A nanobody against a GntR family regulator

The site on this GntR family transcriptional regulator from Bacillota posed a mixed chemical problem. Its largely helical surface set greasy side chains beside arginines, hydroxyls and backbone groups, so a binder had to cover hydrocarbon without stranding polar atoms. All structures were predicted, and every change in binding came from a computer model's assessment of those interfaces, not from measurement.

Target sequence: MEILISYQSKDPIYIQIVSQIKKLVLDGKLKHGDSIPAMRSLAKDLNVSVITVQKAYEILRDEGFLNTVVGKGTFVEMPEMHDLKINQKANLITKIDETIKFAYINGFNSDEFLDLVNLQVKLFDDMRKEK

Starting nanobody: EVQLVESGGGLVQPGGSLRLSCAASGFTFSKYDMAWFRQAPGKEREFVAESIGGDSINYGASVVGRFTMSRDDSKNTVYLQMNSLRAEDTAVYYCAAYRVIGDDGLELYWGQGTLVTVSS

A model of the two together, with the target as the first chain:
């Protein structure tokens, strides 16, 4: 398992770990049921604190990408499409909140924002159908 | 009651040195791993150094070669010797004590922090 830590990135180290493990799972490089290194082992390999790795593993478990079996360790889990969608809902809400804040700061009201959202969804859907 | 009390912070010029101490009480010190973290204004807490079981010490990439962590179990104290200090080392420095519980759990305590200011 290859994880590359950037100290030049704006993302916290634990976010970098979360993002890269999720990518490995979604790309199929980590498969359902694969064993994940113990927190101490990964912390040593990455030259980061166990505290940082634990935070990353906790997030990955909460999002359904890891499962811990008492006495056996931590394993890759590939949630069903429905469960994956549920786990990503909070992330989507956060992105929507950021976009709403940008719109209001720049003088768009709620009706104007919703009209833009509807238009952009329709345009995006139309582009997909043409291909 | 678990307490971690950092001391030794202060104002220092670039290129200077400081030694931080963290006195621990309220738990069996030898059963816990110890770490130093720091937090600059407007940034997330950043890993500085970690003493695992008294056998090995890991350093953050930004401080390796300049900072030295040590642990004295007889005094329930960890130290951070900071040399060749730079302006970017300015932060509140936090001591942490933790124990891994099972495969994925952590019992974790933080100190109140001590301010280090590196300014010309």
């Amino acid at each position: 398992m290859e994880i590359l830590i950037s100290y030049q990135s704006k993302d916290p180290i634990y976010i970098q770990i979360v993002s890269q493990i999720k990518k490995l799972v979604l790309d199929g490089k980590l498969k359902h049921g694969d064993s994940i290194p113990a927190m101490r082992s990964l912390a040593k390999d990455l030259n980061v604190s166990v505290i940082t790795v634990q935070k990353a593993y906790e997030i990955l478990r909460d999002e359904g990408f890891l499962n811990t079996v008492v006495g056996k360790g931590t394993f890759v889990e590939m949630p069903e499409m429905h469960d994956l969608k549920i786990n990503q809902k909070a992330n989507l809400i956060t992105k929507i909140d950021e976009t709403i804040k940008f719109a209001y700061i720049n003088g768009f009201n709620s009706d104007e924002f919703l009209d833009l959202v509807n238009l952009q969804v329709k345009l995006f859907d139309d582009m997909r159908k043409e291909k | 009651e678990v307490q971690l009390v950092e001391s030794g912070g202060g104002l220092v010029q670039p290129g200077g040195s400081l030694r931080l101490s963290c006195a621990a009480s309220g738990f069996t010190f030898s059963k816990y791993d110890m770490a130093w973290f720091r937090q600059a204004p407007g940034k997330e807490r950043e890993f500085v150094a970690e003493s695992i079981g008294g056998d090995s010490i890991n350093y953050g990439a930004s401080v390796v070669g300049r900072f030295t962590m040590s642990r004295d179990d007889s005094k329930n104290t960890v130290y951070l010797q900071m040399n060749s200090l730079r302006a970017e080392d300015t932060a509140v420095y936090y001591c942490a004590a933790y124990r891994v519980i099972g495969d994925d759990g952590l019992e974790l305590y933080w100190g109140q922090g001590t301010l280090v200011t590196v300014s010309s």

Numbering runs sequentially along each chain, not by an antibody scheme. Three-letter names denote target residues unless marked as the binder's. Each mutant was made from the incumbent, the best design so far, and compared with it.

The first mutant changed tyrosine 59 to threonine, tyrosine 98 to phenylalanine and glycine 105 to leucine. Tyrosine 59, in CDR2, had made a backbone hydrogen bond to Asn47; in CDR3, tyrosine 98 had lain against Val50 and Ile51, and glycine 105 had grazed Met39. The mutant ranked about level and was set aside. Phenylalanine kept both partners, suggesting the hydroxyl was dispensable, while threonine had no lasting contact and leucine only brushed the surface.

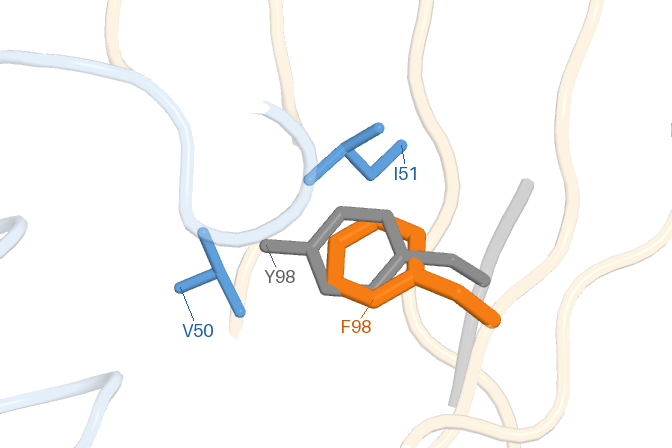
Tyrosine 98 to phenylalanine beside Val50 and Ile51, with old side chains gray, new ones orange and target residues blue. Each close-up shows one of several predicted models, with close polar atoms joined by dashes; some don't hold up in repeat predictions, and the text doesn't count them.

Next came aspartate 103 to glutamate, aspartate 104 to glycine and leucine 108 to alanine, all in CDR3. Aspartate 103 had hydrogen-bonded to the Gly73 backbone, and leucine 108 had covered Ile51. Aspartate 104 had formed a salt bridge with Arg61, a hydrogen bond to Thr68 and a backbone hydrogen bond to Gln54. This mutant ranked lower. No reliable pose emerged, and no single swap could be blamed.

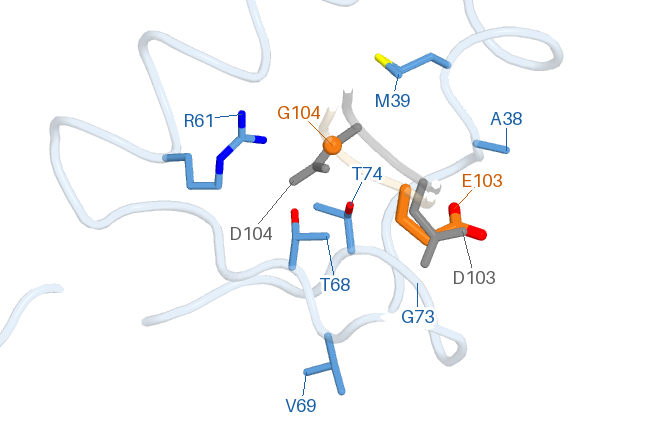
Aspartate 103 to glutamate and aspartate 104 to glycine, near Arg61, Thr68 and Gly73.

Leucine 106 to tyrosine replaced a side chain resting on Ile51 and Gln54. The result was a far poorer predicted binder. Its placement was uncertain; tyrosine's length or polar tip may have fitted badly there.

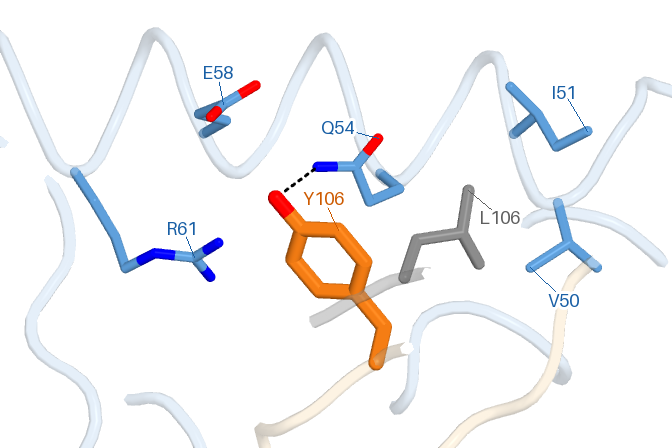
Leucine 106 to tyrosine, near Ile51 and Gln54.

Another mutant combined isoleucine 52 to serine, aspartate 103 to serine and leucine 106 to aspartate. Isoleucine 52, in CDR2, had skimmed Arg40, while the others had met Gly73 and the Ile51–Gln54 patch, respectively. It scored below the incumbent. The model found no convincing pose. Putting a charge beside Ile51 was plausibly costly, but was not tested alone.

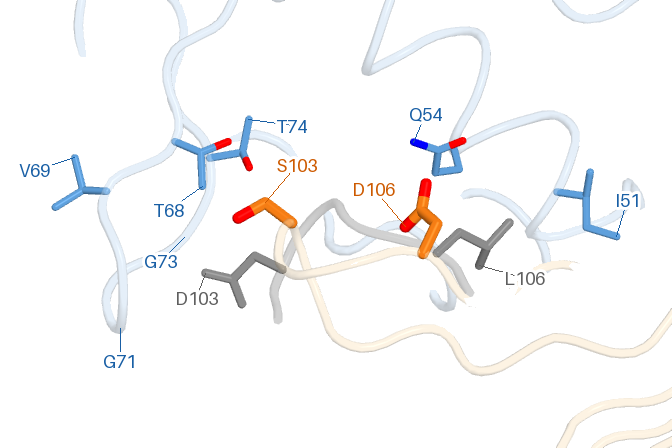
Aspartate 103 to serine and leucine 106 to aspartate, overlaid on the incumbent's pose near Ile51, Gln54 and Gly73.

Aspartate 104 to serine altered the residue linking Gln54, Arg61 and Thr68. The ranking hardly moved, and the incumbent stayed. Serine kept only the hydrogen bond to Thr68, and the binder's Val100 lost touch with Met39. The salt bridge apparently added little, as can happen when water competes for both charges.

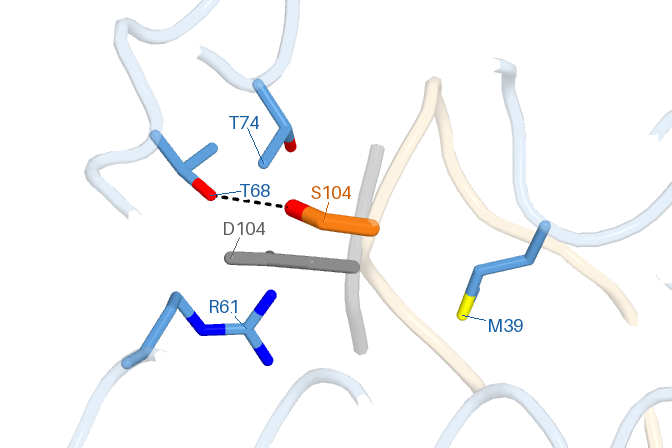
Aspartate 104 to serine, near Arg61 and Thr68.

Valine 100 to isoleucine lengthened a CDR3 side chain that had leaned on Met39. This mutant ranked higher and became the incumbent. Isoleucine reached Arg40 and Val50 as well, so the extra carbon probably filled space at the hydrophobic patch.

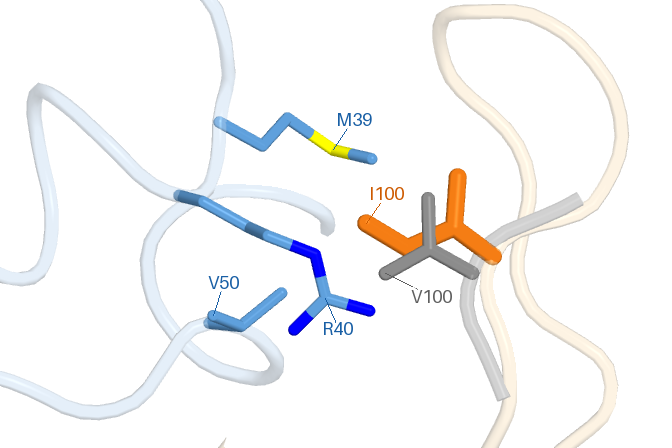
Valine 100 to isoleucine, beside Met39, Arg40 and Val50.

Glutamate 50 to isoleucine changed a CDR2 residue that had nestled against Ser49 and Val50, hydrogen-bonding to the serine and to the valine's backbone. The mutant scored far below the incumbent. No dependable pose remained. A hydrocarbon cannot accept those bonds and would probably have left the target's donors unpartnered.

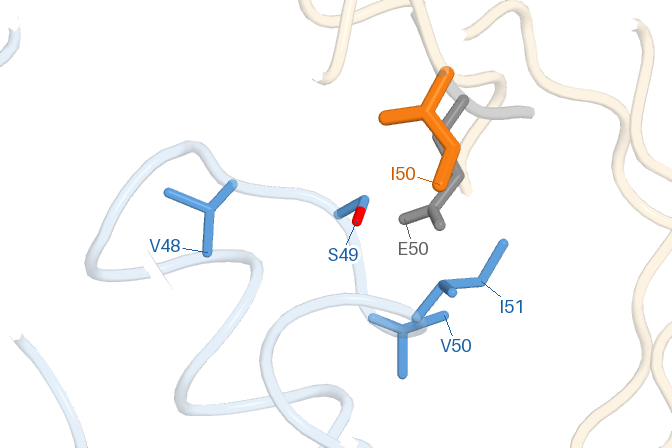
Glutamate 50 to isoleucine, near Ser49 and Val50.

Tyrosine 98 to tryptophan enlarged the ring over Val50 and Ile51. It ranked worse. Tryptophan kept both partners and added Arg40, while the binder's Asp103 shifted its packing from Gly73 to Val70. The bulkier ring may have nudged CDR3, though the contacts did not clearly explain the loss.

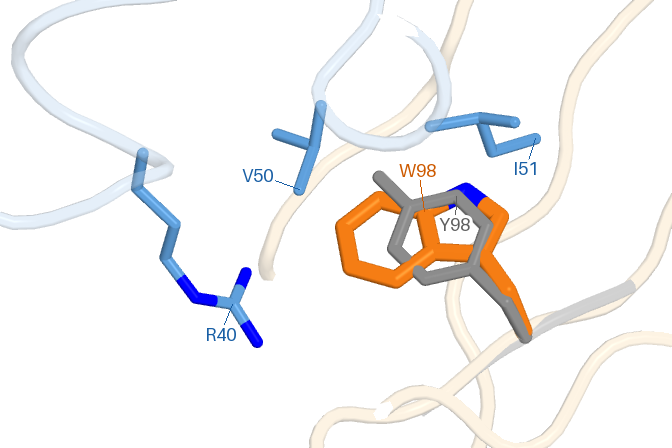
Tyrosine 98 to tryptophan, beside Arg40, Val50 and Ile51.

Tyrosine 98 to phenylalanine was then joined by aspartate 104 to proline and leucine 106 to valine. Together the old residues had spanned Val50, Ile51, Gln54, Arg61 and Thr68. The mutant was a poorer predicted binder. Phenylalanine held its contacts. Proline kept the backbone bond to Gln54 and lay against Tyr57, Glu58 and Arg61, but lost the salt bridge and the Thr68 bond. Valine exchanged Ile51 for Met39. Uncovering Ile51 or stiffening the loop could each have hurt.

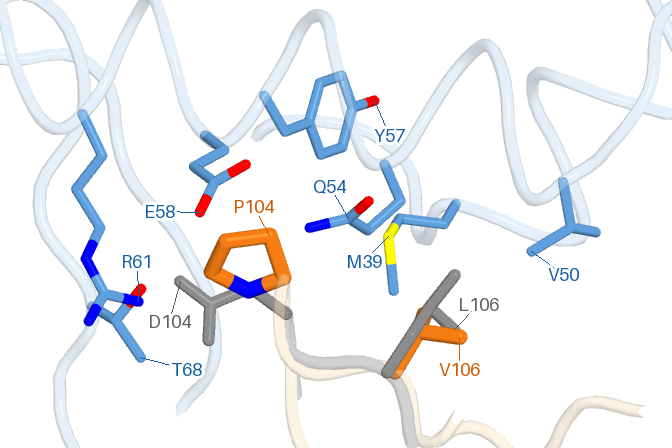
Aspartate 104 to proline and leucine 106 to valine, near Met39, Gln54, Tyr57, Glu58 and Arg61.

The next set was glutamate 50 to isoleucine, isoleucine 52 to aspartate and aspartate 104 to asparagine. These positions had engaged Ser49 and Val50, Arg40, and the Gln54, Arg61 and Thr68 group, respectively. The mutant ranked far lower. It could not be placed with confidence. The swap at 50 had done similar harm alone, so little could be learned about the others.

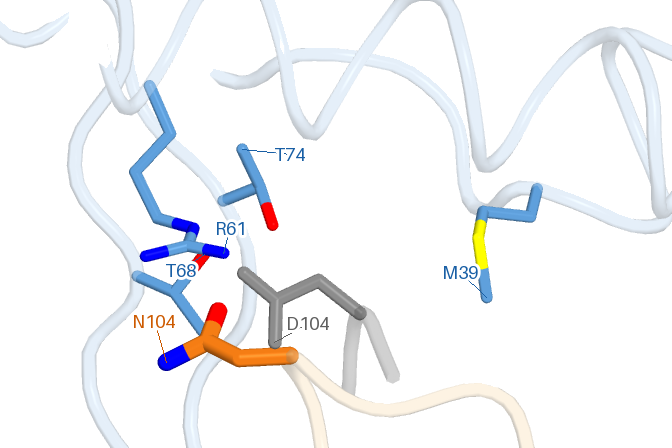
Aspartate 104 to asparagine, overlaid on the incumbent's pose near Arg61 and Thr68.

Isoleucine 52 to leucine came with aspartate 104 to glutamate and leucine 106 to phenylalanine. Position 52 had rested on Arg40, 104 had bonded to Gln54, Arg61 and Thr68, and 106 had covered Ile51 and Gln54. The mutant scored about even and was not kept. Leucine grazed Arg40 and Val50, and glutamate lay on Thr68 and Val70 without the salt bridge. Phenylalanine retained both partners, hinting that tyrosine's hydroxyl, more than its ring, had been the trouble at 106, although the accompanying swaps left room for doubt.

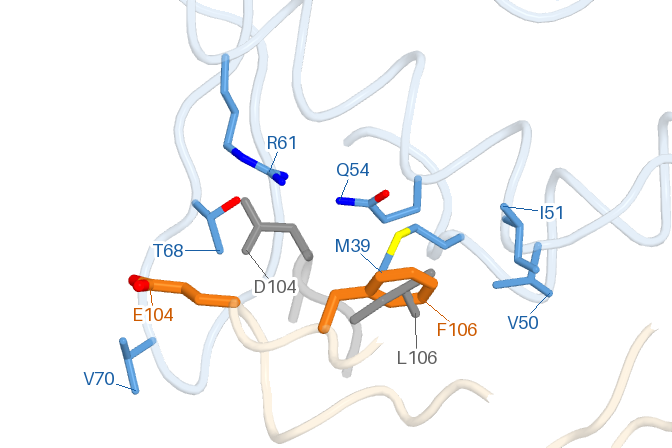
Aspartate 104 to glutamate and leucine 106 to phenylalanine, near Ile51, Gln54, Thr68 and Val70.

Asparagine 58 to isoleucine changed a CDR2 residue in faint contact with Asn47 and Val48. The mutant was a better predicted binder and took over as incumbent. Isoleucine settled against both loop residues, and the binder's Ile52 gained Lys44, though its Asp103 stopped packing on Gly73. A branched hydrocarbon probably covered Val48 better than an amide had.

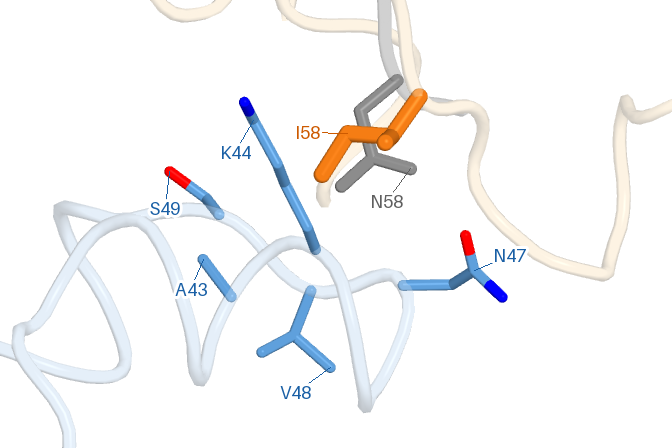
Asparagine 58 to isoleucine, beside Asn47 and Val48.

Lysine 31 to aspartate, tyrosine 98 to proline and aspartate 103 to glycine followed. Lysine 31, in CDR1, had made no persistent contact, tyrosine 98 had covered Val50 and Ile51, and aspartate 103 by then hydrogen-bonded to the Gly71 backbone. The mutant scored above the incumbent, and all three swaps were carried forward. Aspartate 31 also stayed clear of the target, proline kept both hydrophobic partners, and glycine only brushed Met39 and Thr68. Loop shape or overall charge may have helped, but the contacts did not explain the gain, and no swap was isolated.

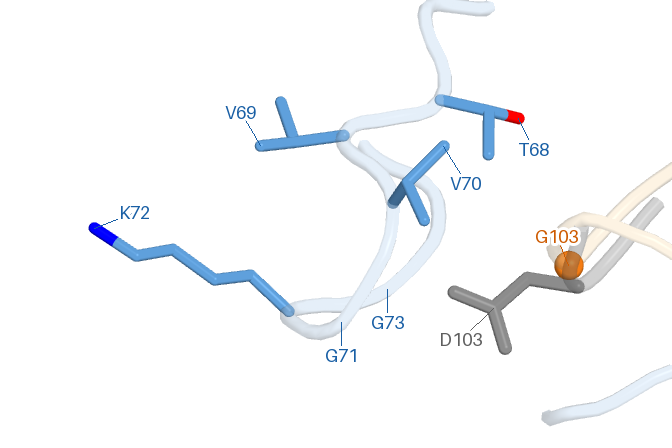
Aspartate 103 to glycine, near Thr68, Val70, Gly71 and Gly73.

Glycine 53 to phenylalanine added a ring where CDR2 had just skirted Arg40. The mutant ranked far worse. The ring found no stable partner, so contacts offered little explanation; the loop may have needed glycine's small size or backbone freedom.

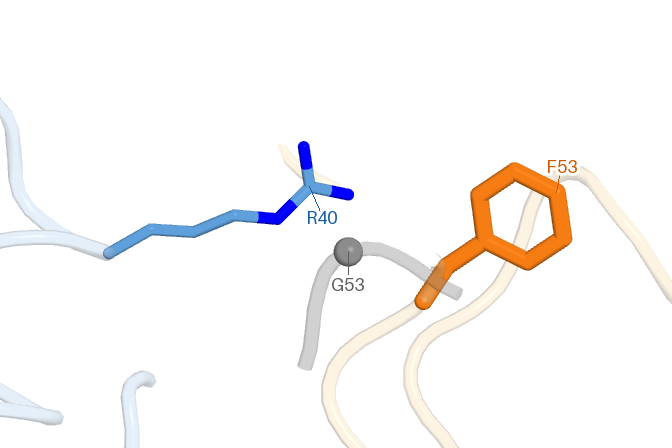
Glycine 53 to phenylalanine, with Arg40.

Glutamate 50 to aspartate shortened the side chain bonded to Ser49 and the Val50 backbone. This was a much poorer predicted binder. No trustworthy pose was found. Since the charge was unchanged and isoleucine had also fared badly, the position seemed to need both a hydrogen-bond acceptor and the length to deliver it.

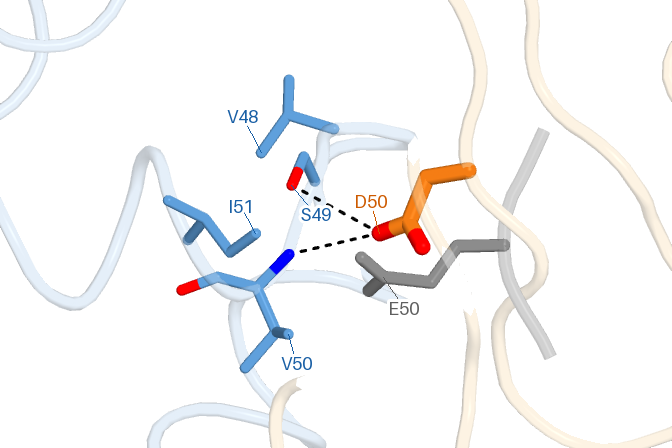
Glutamate 50 to aspartate, near Ser49 and Val50.

Isoleucine 100 to leucine moved the branch of a side chain then touching Met39 and Arg40. The ranking was essentially unchanged, and isoleucine stayed. Leucine kept Met39 and traded Arg40 for Gln54, suggesting that size mattered more than branching.

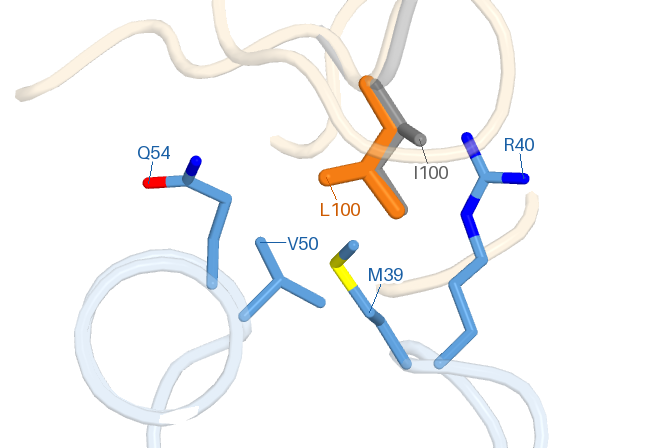
Isoleucine 100 to leucine, among Met39, Arg40, Val50 and Gln54.

Isoleucine 52 to alanine trimmed a residue that by then lay across Arg40, Lys44 and Val50. It scored well below the incumbent, a large drop. Alanine merely grazed Arg40, the binder's Glu50 stopped packing on Val50, and its Asp104 lost the bonds to Gln54 and Arg61 while gaining Met39 and Thr74. Bulk at 52 probably covered the hydrocarbon stems of the basic residues and steadied the wider interface.

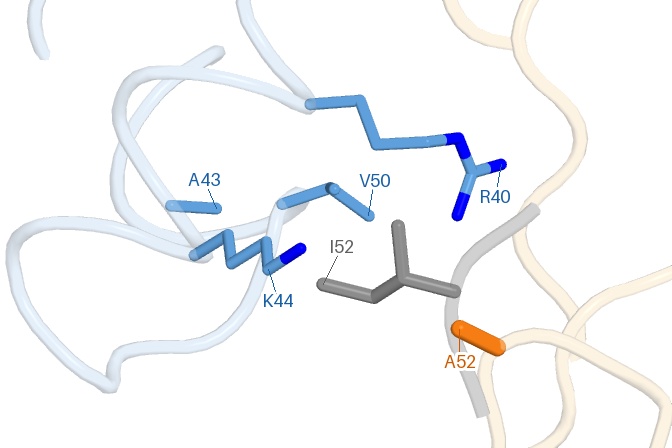
Isoleucine 52 to alanine, near Arg40, Lys44 and Val50.

The best design overall carried lysine 31 to aspartate, asparagine 58 to isoleucine, tyrosine 98 to proline, valine 100 to isoleucine and aspartate 103 to glycine. It ranked far higher than the start, with a confidently predicted interface.

Final nanobody: EVQLVESGGGLVQPGGSLRLSCAASGFTFSDYDMAWFRQAPGKEREFVAESIGGDSIIYGASVVGRFTMSRDDSKNTVYLQMNSLRAEDTAVYYCAAPRIIGGDGLELYWGQGTLVTVSS

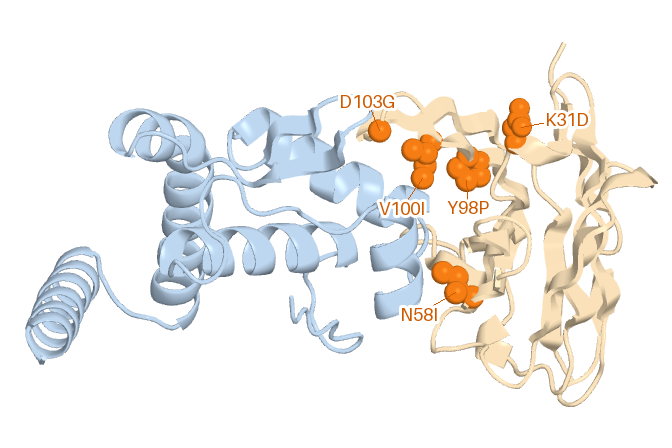
The final complex, with the target pale blue, the binder pale orange and side chains differing from the start as orange spheres.

The predictions favored a hydrophobic cover around a precisely placed acid. The binder's Glu50 supplied that acid, reaching Ser49 and the Val50 backbone. Sizeable aliphatic side chains suited position 52 over Arg40, Lys44 and Val50, position 58 over Asn47 and Val48, and position 100 over Met39. Position 106 favored a nonpolar residue large enough to reach Ile51, while 98 accommodated compact proline. The binder's Phe37, Phe47, Leu108 and Trp110 completed the cover and its Asp33 paired with Arg40, though none was tested alone. Position 104 tolerated serine, and 103 appeared not to need an acid. The model argued against shortening Glu50 or making it greasy, shrinking 52, putting a bulky ring at 53, and placing tryptophan at 98 or tyrosine at 106.